# Lab notebook: an antibody Fv against an AIG2-like domain protein

A proline beside a tyrosine, in a loop with a leucine and a glycine just ahead of them, gave this target site its character: a firm, greasy patch with charged residues all around it. The target was the gamma-glutamylcyclotransferase AIG2-like domain-containing protein from Planctomycetaceae bacterium. The binder was an antibody Fv, with heavy chain HC and light chain LC. Structures and binding effects alike were computed, not measured; they are plausible, but remain predictions.

Target sequence: MESARALTTAEQLRQDAPMATPDQTCNPRTSPQGVFVYGTLQQGEERAGAWPRSPRSRQQATARGILFDLGPYPAMLPGNDLVGGEFCEITTLDMPATLQVLDHIEGYNQGDANLYERRVIACYLETGKTVSAYTYFLAQSDRTHALDKVAAGSDGIHRWRRGSLCRTTEQ

Starting Fv, HC then LC: VH: EVQLVESGGGLVQPGGSLRLSCAASGYTFRRDILNWVRQAPGKGLEWVGWIMVALDMPTYAADFKRRFTFSLDTSKSTAYLQMNSLRAEDTAVYYCAKLHYTRESTTMYLGVWGQGTLVTVSS VL: DIQLTQSPSSLSASVGDRVTITCSASQDIAMLLNWYQQKPGKAPKVLIYFASTLQSGVPSRFSGSGSGTDFTLTISSLQPEDFATYYCQQYNPNRWTFGQGTKVEIK

Computed backbone of the complex, before any changes:
């Protein structure tokens, strides 16, 4: 169905369906058809080629959270800032293999304490459409107050990598 | 001027415990991701794990998760490796190492290493 | 976990020889591979990072190449000070591994 109902505002999204809450891994209403990435898995980043099957599509997107800079990696926690990244569309057939590989990369459910935890979140596409996506939040830590936040750019969106943000802003 | 100094190695019997220290100086310890690497005599390097200092958040290589614990004393710029239930195969020189990285995250390597401390587990 | 297999495990070569060491990864690691040199009784030090970038101060006779699963360290003209053990190392964000090492002996 190509005629996805256009979502004209964020208010209409809240009316249409329960979207992800803080503990969204238990919301089975619809299976997400993609993954939101905000770090090294984005197009043009060092791990962009790690996908077991290329996503059906990639497009710029935002999600609500608080973005932190850990040095070599970013991390996101629940929150209300707009975090910039990509929505990577994955078919239902490809999703199980995709999540297995991404869980390995992100250190989720590998038999050790999790580094990141996979959750479902609302993802706002540049088209104005809102979709559900899997994404990876930093696992709980008592030390989150000590983290360095990633500042918003001039567009109000928090994007990882200061140098990458500068190059992206110039283009 | 960046220095890392390990200490606390020695002789211990199987089943025993030992705590190693890694004293850091010459850089902002809070921003580090400090690594532990070991090398058994005549053998190769083995990554034990790392700790993100700001988060007090360890990640262990699978073989060490149950028996080894990382901890910190940030007031002394010191990391610790607690080793329990030691076995003969844990005999090794233990190094701590500072991560070098760039914000593009295409570059990550262990740039500054301590001199190592020898742990001998003898039955 | 990602296994790294180096070949050969050891080699002997003469000063001036071209030396090639390979590192094979059990799965695609893109360019996320470093090479370290370790001399007896010393801590390792990085020679090459991100598969092919030479660390500052490392002689230009060292070079790295490869991507994906197959990587190569080359010493174009072996010198006496290159007697050492060489390790490849991959840097997955969560679990790093080293190759088993390649010992290079002069002569």
């Amino acid at each position: 169905m190509e005629s996805a109902r256009a979502l004209t505002t964020a208010e209409q999204l809240r009316q249409d369906a329960p979207m992800a809450t803080p503990d969204q891994t238990c919301n089975p209403r619809t299976s997400p058809q993609g993954v939101f990435v905000y770090g090294t898995l984005q197009q043009g980043e060092e791990r962009a080629g790690a996908w077991p099957r290329s996503p059906r599509s990639r497009q710029q997107a935002t999600a609500r959270g608080i973005l932190f800079d850990l040095g070599p990696y970013p991390a996101m926690l629940p929150g209300n800032d707009l975090v910039g990244g990509e929505f990577c569309e994955i078919t239902t057939l490809d999703m199980p293999a995709t999540l297995q590989v991404l869980d390995h990369i992100e250190g989720y459910n590998q038999g050790d304490a999790n580094l990141y935890e996979r959750r479902v979140i609302a993802c706002y596409l540049e088209t104005g459409k809102t979709v559900s996506a899997y994404t990876y939040f930093l696992a709980q830590s008592d030390r989150t107050h000590a983290l360095d936040k990633v500042a918003a750019g001039s567009d109000g969106i928090h994007r990882w990598r200061r140098g990458s943000l500068c190059r992206t802003t110039e283009q | 001027e960046v220095q890392l100094v390990e200490s606390g190695g020695g002789l211990v019997q199987p089943g025993g415990s030992l705590r190693l220290s890694c004293a850091a100086s010459g850089y902002t310890f809070r921003r580090d991701i400090l690594n532990w690497v070991r090398q058994a005599p005549g053998k190769g390097l083995e990554w034990v794990g790392w700790i993100m200092v700001a988060l007090d958040m360890p990640t262990y290589a699978a073989d060490f998760k149950r028996r080894f614990t990382f901890s910190l004393d940030t007031s002394k710029s010191t990391a610790y490796l607690q080793m329990n239930s030691l076995r003969a195969e844990d005999t090794a020189v233990y190094y701590c190492a500072k991560l070098h990285y760039t914000r593009e995250s295409t570059t990550m390597y262990l740039g500054v290493w301590g001199q190592g401390t020898l742990v001998t587990v003898s039955s | 976990d990602i296994q790294l297999t180096q070949s050969p495990s050891s080699l002997s070569a003469s000063v001036g020889d071209r030396v090639t060491i390979t590192c094979s990864a059990s799965q695609d690691i893109a360019m996320l591979l470093n090479w370290y040199q370790q001399k007896p009784g010393k801590a390792p030090k990085v020679l090459i990072y991100f598969a092919s970038t030479l660390q500052s101060g490392v002689p230009s006779r060292f070079s790295g190449s490869g991507s994906g699963t197959d990587f190569t360290l080359t010493i174009s003209s072996l010198q006496p000070e290159d007697f050492a053990t060489y390790y490849c190392q991959q840097y997955n964000p969560n679990r790093w591994t080293f190759g088993q090492g390649t010992k290079v002996e002069i002569k």

Numbering ran sequentially along each chain, not by an antibody scheme. In the starting model, HC Ile33, Tyr101 and Met108 covered target Pro72, and HC Leu55 sat against target Leu70, Leu138 and Leu147. Charge pairs ringed this core: HC Arg31 with target Asp148, HC Asp56 with target Arg143, HC Lys65 with target Asp112, and HC Arg103 with target Asp69. The LC lay mainly along target Glu46 and Arg47. Each mutant below was built on the running best of its moment.

## HC R103Y + LC P93Q

This pair, one swap in CDR-H3 and one in CDR-L3, gave a predicted loss. HC Arg103 had formed a salt bridge with target Asp69 and lain against target Arg162, while LC Pro93 had touched target Arg47 and Tyr73. The mutant's modelled pose was too uncertain to show what replaced those contacts. Tyrosine carries no positive charge to pair with Asp69, which may have contributed, but the two swaps could not be separated. The running best stayed the starting design.

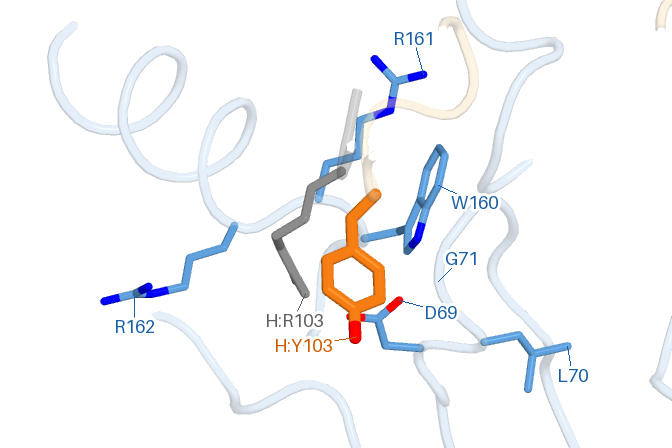
HC R103Y laid onto the earlier design's pose, with the old side chain gray, the new one orange, and target residues including Asp69, Trp160 and Arg162 blue. The close-ups each come from a single predicted structure, whose polar contacts are dashed; the discussion ignores those that don't recur across predictions.

## HC L55F + HC Y101W

Predicted binding was weaker with these two larger aromatics, in CDR-H2 and CDR-H3. HC Leu55 had filled a greasy spot formed by target Leu70, Leu138 and Leu147, and HC Tyr101 had covered target Gly71 and Pro72. No reliable pose emerged for the double mutant. Phenylalanine is bulkier than leucine and may have fitted that spot poorly, though either swap could have been responsible. Neither was kept.

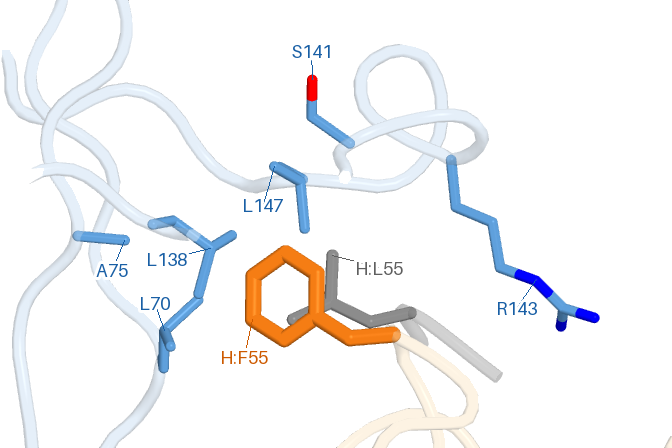
HC L55F beside target residues including Leu70, Leu138, Arg143 and Leu147.

## HC A54P + LC A30L

This mutant was predicted to be neutral. HC Ala54, in CDR-H2, had only grazed target Arg143 and Ala146; as proline, its backbone hydrogen-bonded to Arg143. LC Ala30, in CDR-L1, had made no lasting contact, and leucine there came only marginally close to target Glu46 and Gly49. LC Asn94 also gained a hydrogen bond to the backbone of target Ile105. These additions brought no predicted benefit, and the contacts did not explain why. The running best was unchanged.

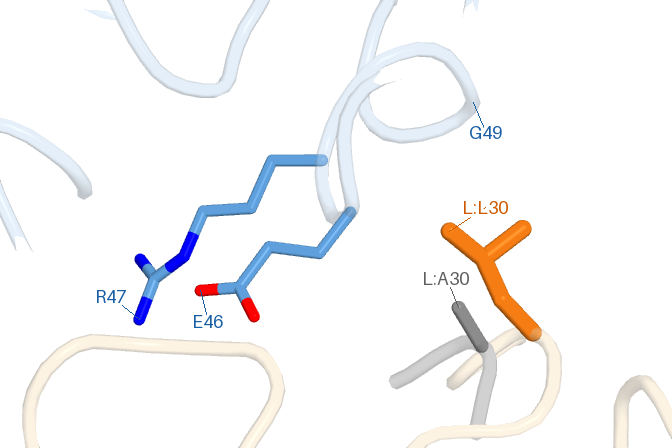
LC A30L near target Glu46, Arg47 and Gly49.

## HC D56E + HC L99I

The two conservative swaps, in CDR-H2 and CDR-H3, were predicted to be harmless, with no real change in binding. HC Asp56 had made a salt bridge with target Arg143, and glutamate kept it, as expected from their shared negative charge. HC Ile99 settled more firmly against target Pro72 than Leu99 had. The pose shifted, bringing LC Phe50 onto target Glu46. The running best went forward without either swap.

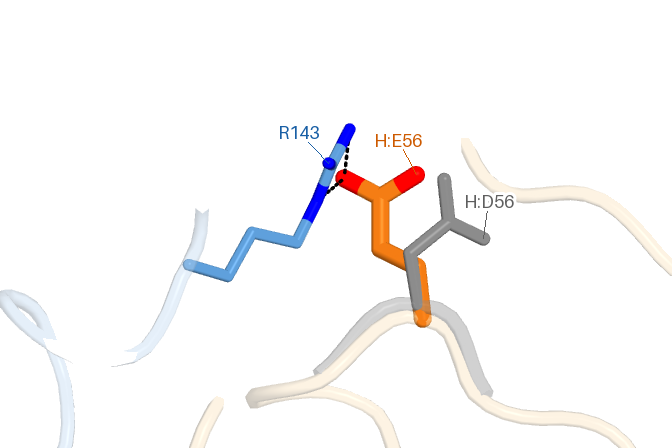
HC D56E at target Arg143, with the old binder laid onto the new pose.

## HC L55S + HC Y101F

Here the predicted loss was large. The swaps returned to the leucine spot in CDR-H2 and the tyrosine over target Gly71 and Pro72 in CDR-H3. The model could not place this mutant dependably, so its new contacts were unknown. Serine is small and polar, a likely poor substitute for leucine among target Leu70, Leu138 and Leu147. Still, Y101F came with it and could not be cleared of blame. Both swaps were dropped.

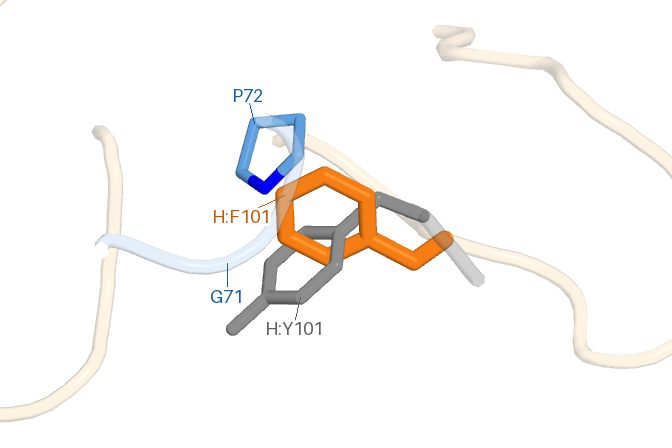
HC Y101F laid onto the earlier design's pose, near target Gly71 and Pro72.

## HC R31I + HC Y101F

This combination was predicted to be deleterious. HC Arg31, in CDR-H1, had formed a salt bridge with target Asp148, and HC Tyr101 had again covered Gly71 and Pro72. The mutant's pose could not be trusted. Isoleucine has no charge to offer Asp148, a plausible cost, but the shared Y101F swap left the cause open. The running best was still the starting design.

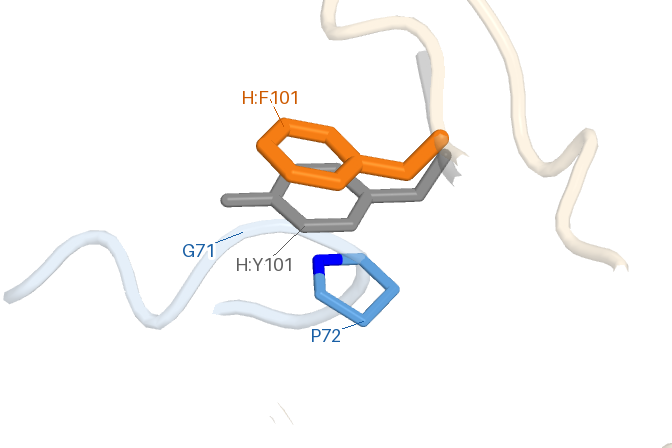
HC Y101F, from the mutant with R31I, laid onto the earlier design's pose beside target Gly71 and Pro72.

## HC T106Y

Alone in CDR-H3, this swap was predicted to be neutral. HC Thr106 had come only slightly within reach of target Glu46, whereas the larger tyrosine lay squarely against it. The extra contact probably added little because Glu46 is charged and offers an aromatic ring no greasy partner. Threonine was retained.

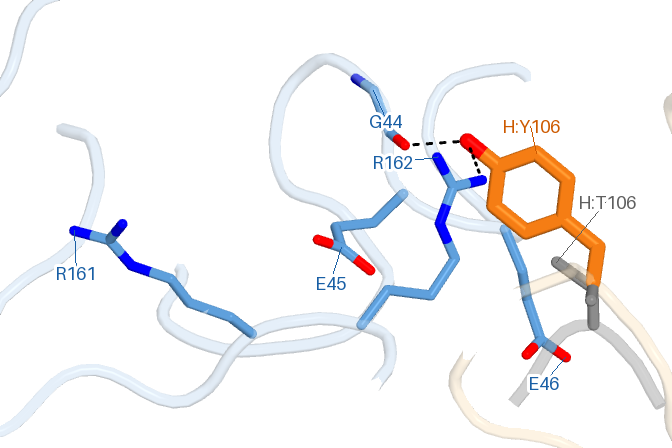
HC T106Y near target residues including Glu46, Arg161 and Arg162.

## HC S105E + LC N92L

A large predicted gain came from this pair, in CDR-H3 and CDR-L3. HC Ser105 had made no steady contact, and Glu105 only skimmed target Arg161. LC Asn92 had been loosely placed near target Arg47, His104 and Ile105; Leu92 packed against Ile105, and its backbone hydrogen-bonded to Arg47. The pose also shifted, adding LC contacts from Ala30 to target Ala50, Phe50 to Glu46, and Pro93 to His104. Leucine's greasy side chain plausibly suited Ile105, though the pair was never split. Both swaps were carried forward.

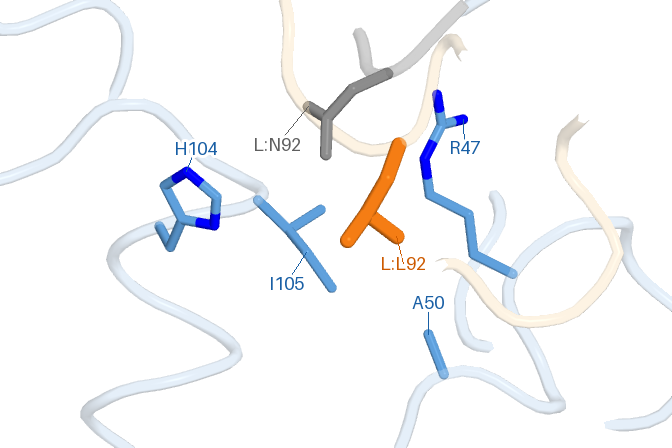
LC N92L with target Arg47, Ala50, His104 and Ile105.

## HC R31K + HC T106L

This mutant was predicted to be strongly harmful. HC Lys31 kept the CDR-H1 salt bridge with target Asp148, but HC Leu106 lost the contact Thr106 had made with target Glu46. The pose moved too, and LC Ala30 and Leu32 lost contacts with target Ala50, Glu46 and Arg47. Leucine cannot hydrogen-bond through its side chain, a possible handicap in charged surroundings, but the general shift blurred the cause. The running best kept Arg31 and Thr106.

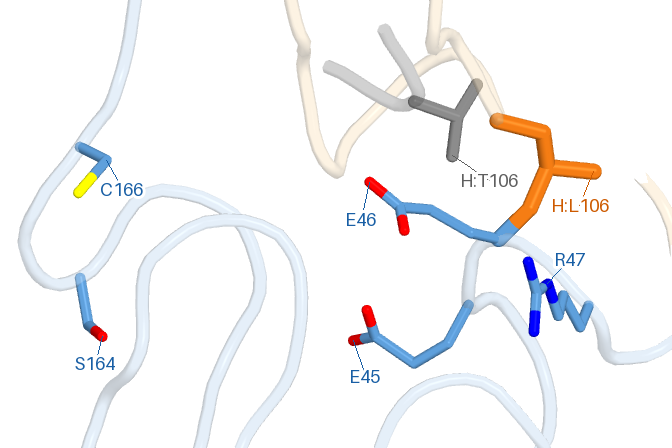
HC T106L near target residues including Glu46, Arg47 and Cys166.

## HC Y101F + LC L32M

Predicted binding was much weaker for this pair, in CDR-H3 and CDR-L1. HC Phe101 still covered target Gly71 and Pro72, as tyrosine had. LC Met32 held on to target Arg47 but lost Glu46. With a shifted pose, contacts from HC Lys65 to Asp112, LC Ile2 to His104 and LC Ala30 to Ala50 also vanished. The losses were spread out, and the contacts did not show which swap began them. Neither entered the running best.

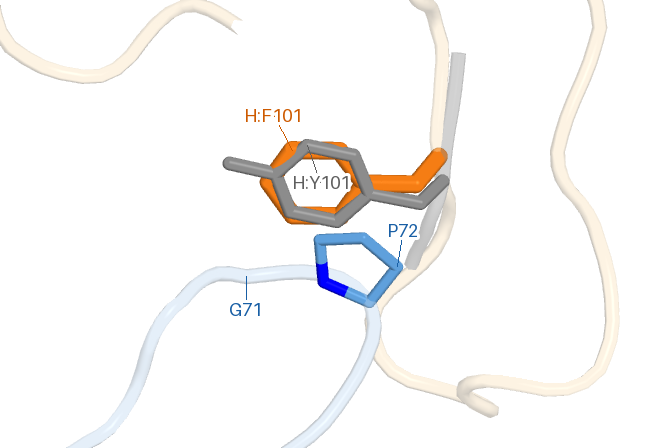
HC Y101F, from the mutant with L32M, over target Gly71 and Pro72.

## HC T102S

This single swap in CDR-H3 was predicted to be beneficial, a plain gain. HC Thr102 had only brushed target Arg161, and Ser102 made no steady contact at all. The improvement appeared next door: HC Arg103 reached target Trp160, and its backbone hydrogen-bonded to target Arg162. LC Tyr91 also met Glu46. The smaller serine may have let the loop settle better, an indirect effect the model could only suggest. T102S joined the running best.

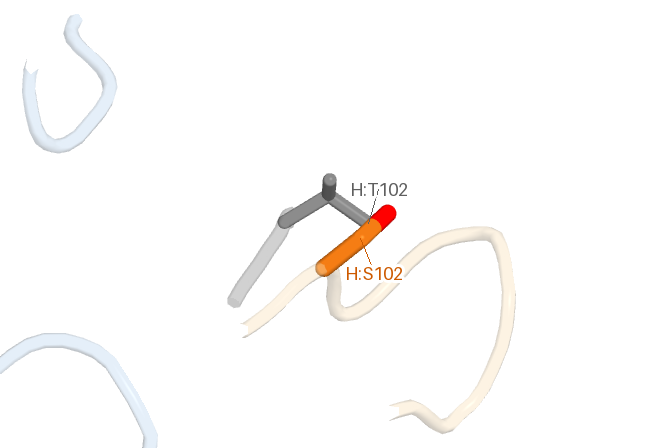
HC T102S, with no target residue close enough to be drawn.

## HC H100Y + LC N94K

Together these swaps, in CDR-H3 and CDR-L3, brought a large predicted loss. HC His100 had made no steady contact; Tyr100 touched target Arg167 and Thr169 only lightly. LC Asn94 had rested on target Leu115. Lys94 kept that contact, added Tyr73 and formed a salt bridge with target Glu106. Meanwhile, the pose shifted and lost HC Leu55 on Arg143, the HC Arg103 backbone hydrogen bond to Arg162, and an LC Gln27 hydrogen bond to His104. One new charge pair evidently did not offset the rest. Both swaps were set aside.

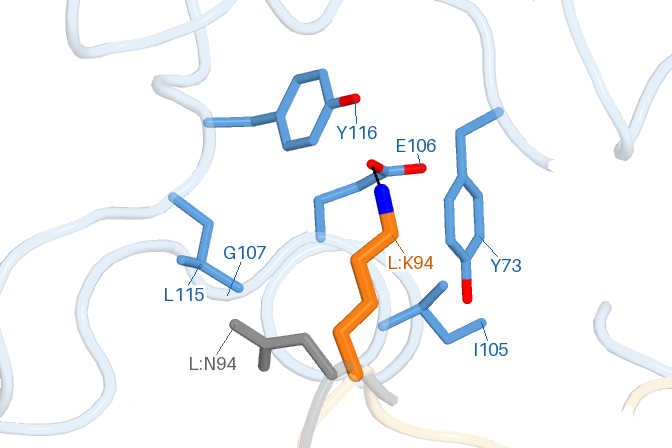
LC N94K near target residues including Tyr73, Glu106 and Leu115.

## HC Y101W + LC A30V

This pair, in CDR-H3 and CDR-L1, was predicted to be helpful. HC Trp101 kept target Gly71 and Pro72 and extended onto Thr168, Thr169 and Glu170. LC Val30 kept the contacts of Ala30 with target Gly49 and Ala50. HC Lys65 gained a hydrogen bond to the backbone of Gly111, and LC Leu92 reached Arg47, although LC Tyr91 lost Glu46. Tryptophan's larger surface probably helped, but Y101W had accompanied a loss beside L55F in the earlier background, so its value may have depended on context. Both swaps went into the running best.

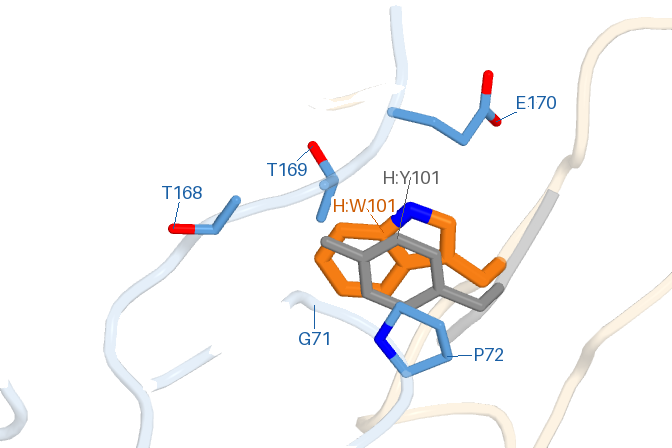
HC Y101W with target Gly71, Pro72, Thr168, Thr169 and Glu170.

## HC M57F

On its own in CDR-H2, this swap was predicted to make no meaningful difference. HC Met57 had sat at the fringe of target Leu115, Leu138 and Gln140. Phe57 made fuller contact with Ala113, Asn114 and Leu115, and HC Trp101 also reached Arg167. One greasy side chain had replaced another, which may explain the even result. Met57 stayed.

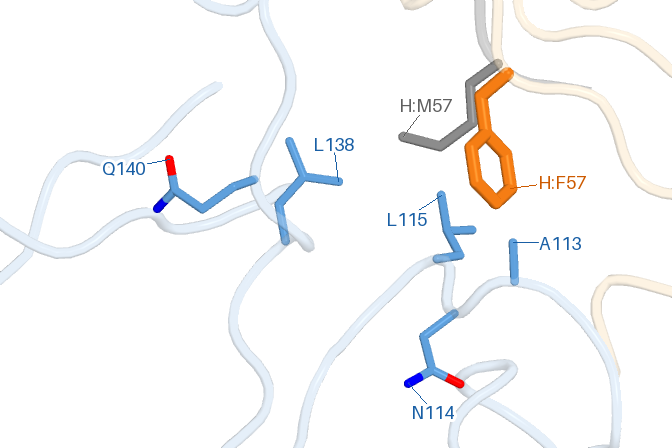
HC M57F near target residues including Asn114, Leu115 and Leu138.

## HC E104R + HC M108E

These two CDR-H3 swaps gave a predicted loss. HC Glu104 had been peripheral to target Arg162 and Leu165; Arg104 instead met Cys166, Arg167 and Thr168. HC Glu108 still touched Pro72 and Tyr73 and gained salt bridges with Arg47 and Arg162, but it also came close to target Glu46, where like charges would be expected to repel. HC Arg103 lost Trp160, and HC Thr106 lost its hydrogen bond to Arg162. The running best kept Glu104 and Met108.

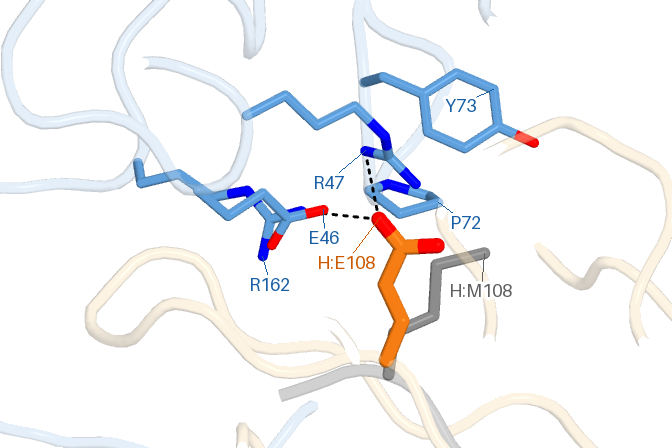
HC M108E near target Glu46, Arg47, Pro72, Tyr73 and Arg162.

## HC M57F + HC E104R

Predicted binding held level with these swaps in CDR-H2 and CDR-H3. HC Phe57 again covered target Ala113, Asn114 and Leu115, now with Gln140, and HC Arg104 hydrogen-bonded to Thr168. Since M57F alone had also been neutral, E104R appeared tolerable in its company. That pointed to M108E as the likelier cause of the preceding loss, without proving it. The running best did not change.

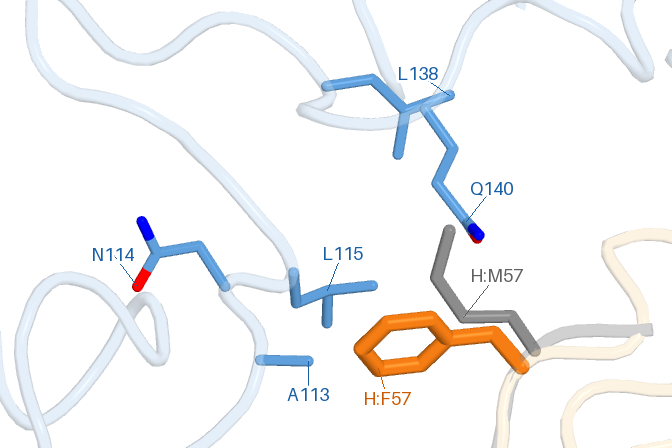
HC M57F, from the mutant with E104R, near target residues including Asn114, Leu115 and Gln140.

## HC R103K + LC L92D

The predicted loss was large for this pair, in CDR-H3 and CDR-L3. HC Arg103 had paired with target Asp69 and lain against Trp160 and Leu165. LC Leu92 had covered Arg47 and Ile105, with a backbone hydrogen bond to Arg47. The mutant yielded no pose firm enough to interpret. Aspartate is a poor greasy partner for Ile105, a plausible part of the loss, but R103K was not tested apart from it. Neither swap was accepted.

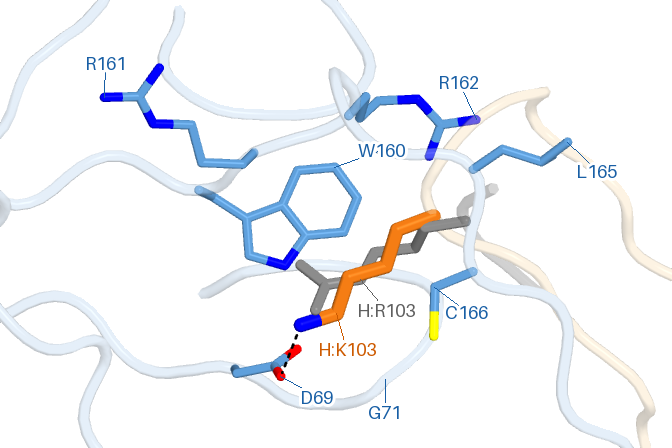
HC R103K near target residues including Asp69, Trp160, Arg162 and Leu165.

## The final design

The overall best was the running best carrying HC Y101W, T102S and S105E with LC A30V and N92L. Its predicted binding was far stronger than the starting design's, and its modelled interface was confident.

Final Fv, HC then LC: VH: EVQLVESGGGLVQPGGSLRLSCAASGYTFRRDILNWVRQAPGKGLEWVGWIMVALDMPTYAADFKRRFTFSLDTSKSTAYLQMNSLRAEDTAVYYCAKLHWSREETTMYLGVWGQGTLVTVSS VL: DIQLTQSPSSLSASVGDRVTITCSASQDIVMLLNWYQQKPGKAPKVLIYFASTLQSGVPSRFSGSGSGTDFTLTISSLQPEDFATYYCQQYLPNRWTFGQGTKVEIK

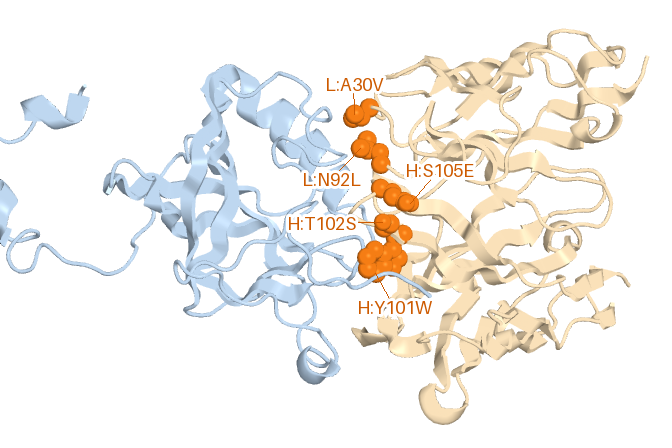
The whole final complex, with the target pale blue, the binder pale orange, and the side chains that differ from the start shown as orange spheres.

## What this target wanted from a binder

The predictions favored a greasy, partly aromatic center on target Pro72 and Tyr73. HC Met108 suited it, and a glutamate there was best avoided. At HC 101, tryptophan was favored in the later background, while phenylalanine appeared only in losing pairs. At HC 55, leucine outlasted both phenylalanine and serine, though each was tested beside a change at 101.

Around that center, charge had to match. HC Arg103 was the safest choice opposite Asp69, since tyrosine and lysine both came with losses, again in pairs. An acidic side chain at HC 56 suited Arg143, and a positive one at HC 31 could pair with Asp148, although keeping that pair did not rescue R31K + T106L.

On the LC side, a greasy residue at 92 was favored against Ile105, and a small greasy one at 30 sat well by Gly49 and Ala50. Leu32 was worth keeping, and lysine at 94 was a risk, both with the doubt that paired swaps leave. HC 102 favored small serine, the clearest single-swap gain. HC 57 tolerated a larger aromatic without benefit, as did HC 106 in the starting background. More contact alone was therefore a poor guide: the predictions favored contacts that matched in character and left the rest of the interface in place.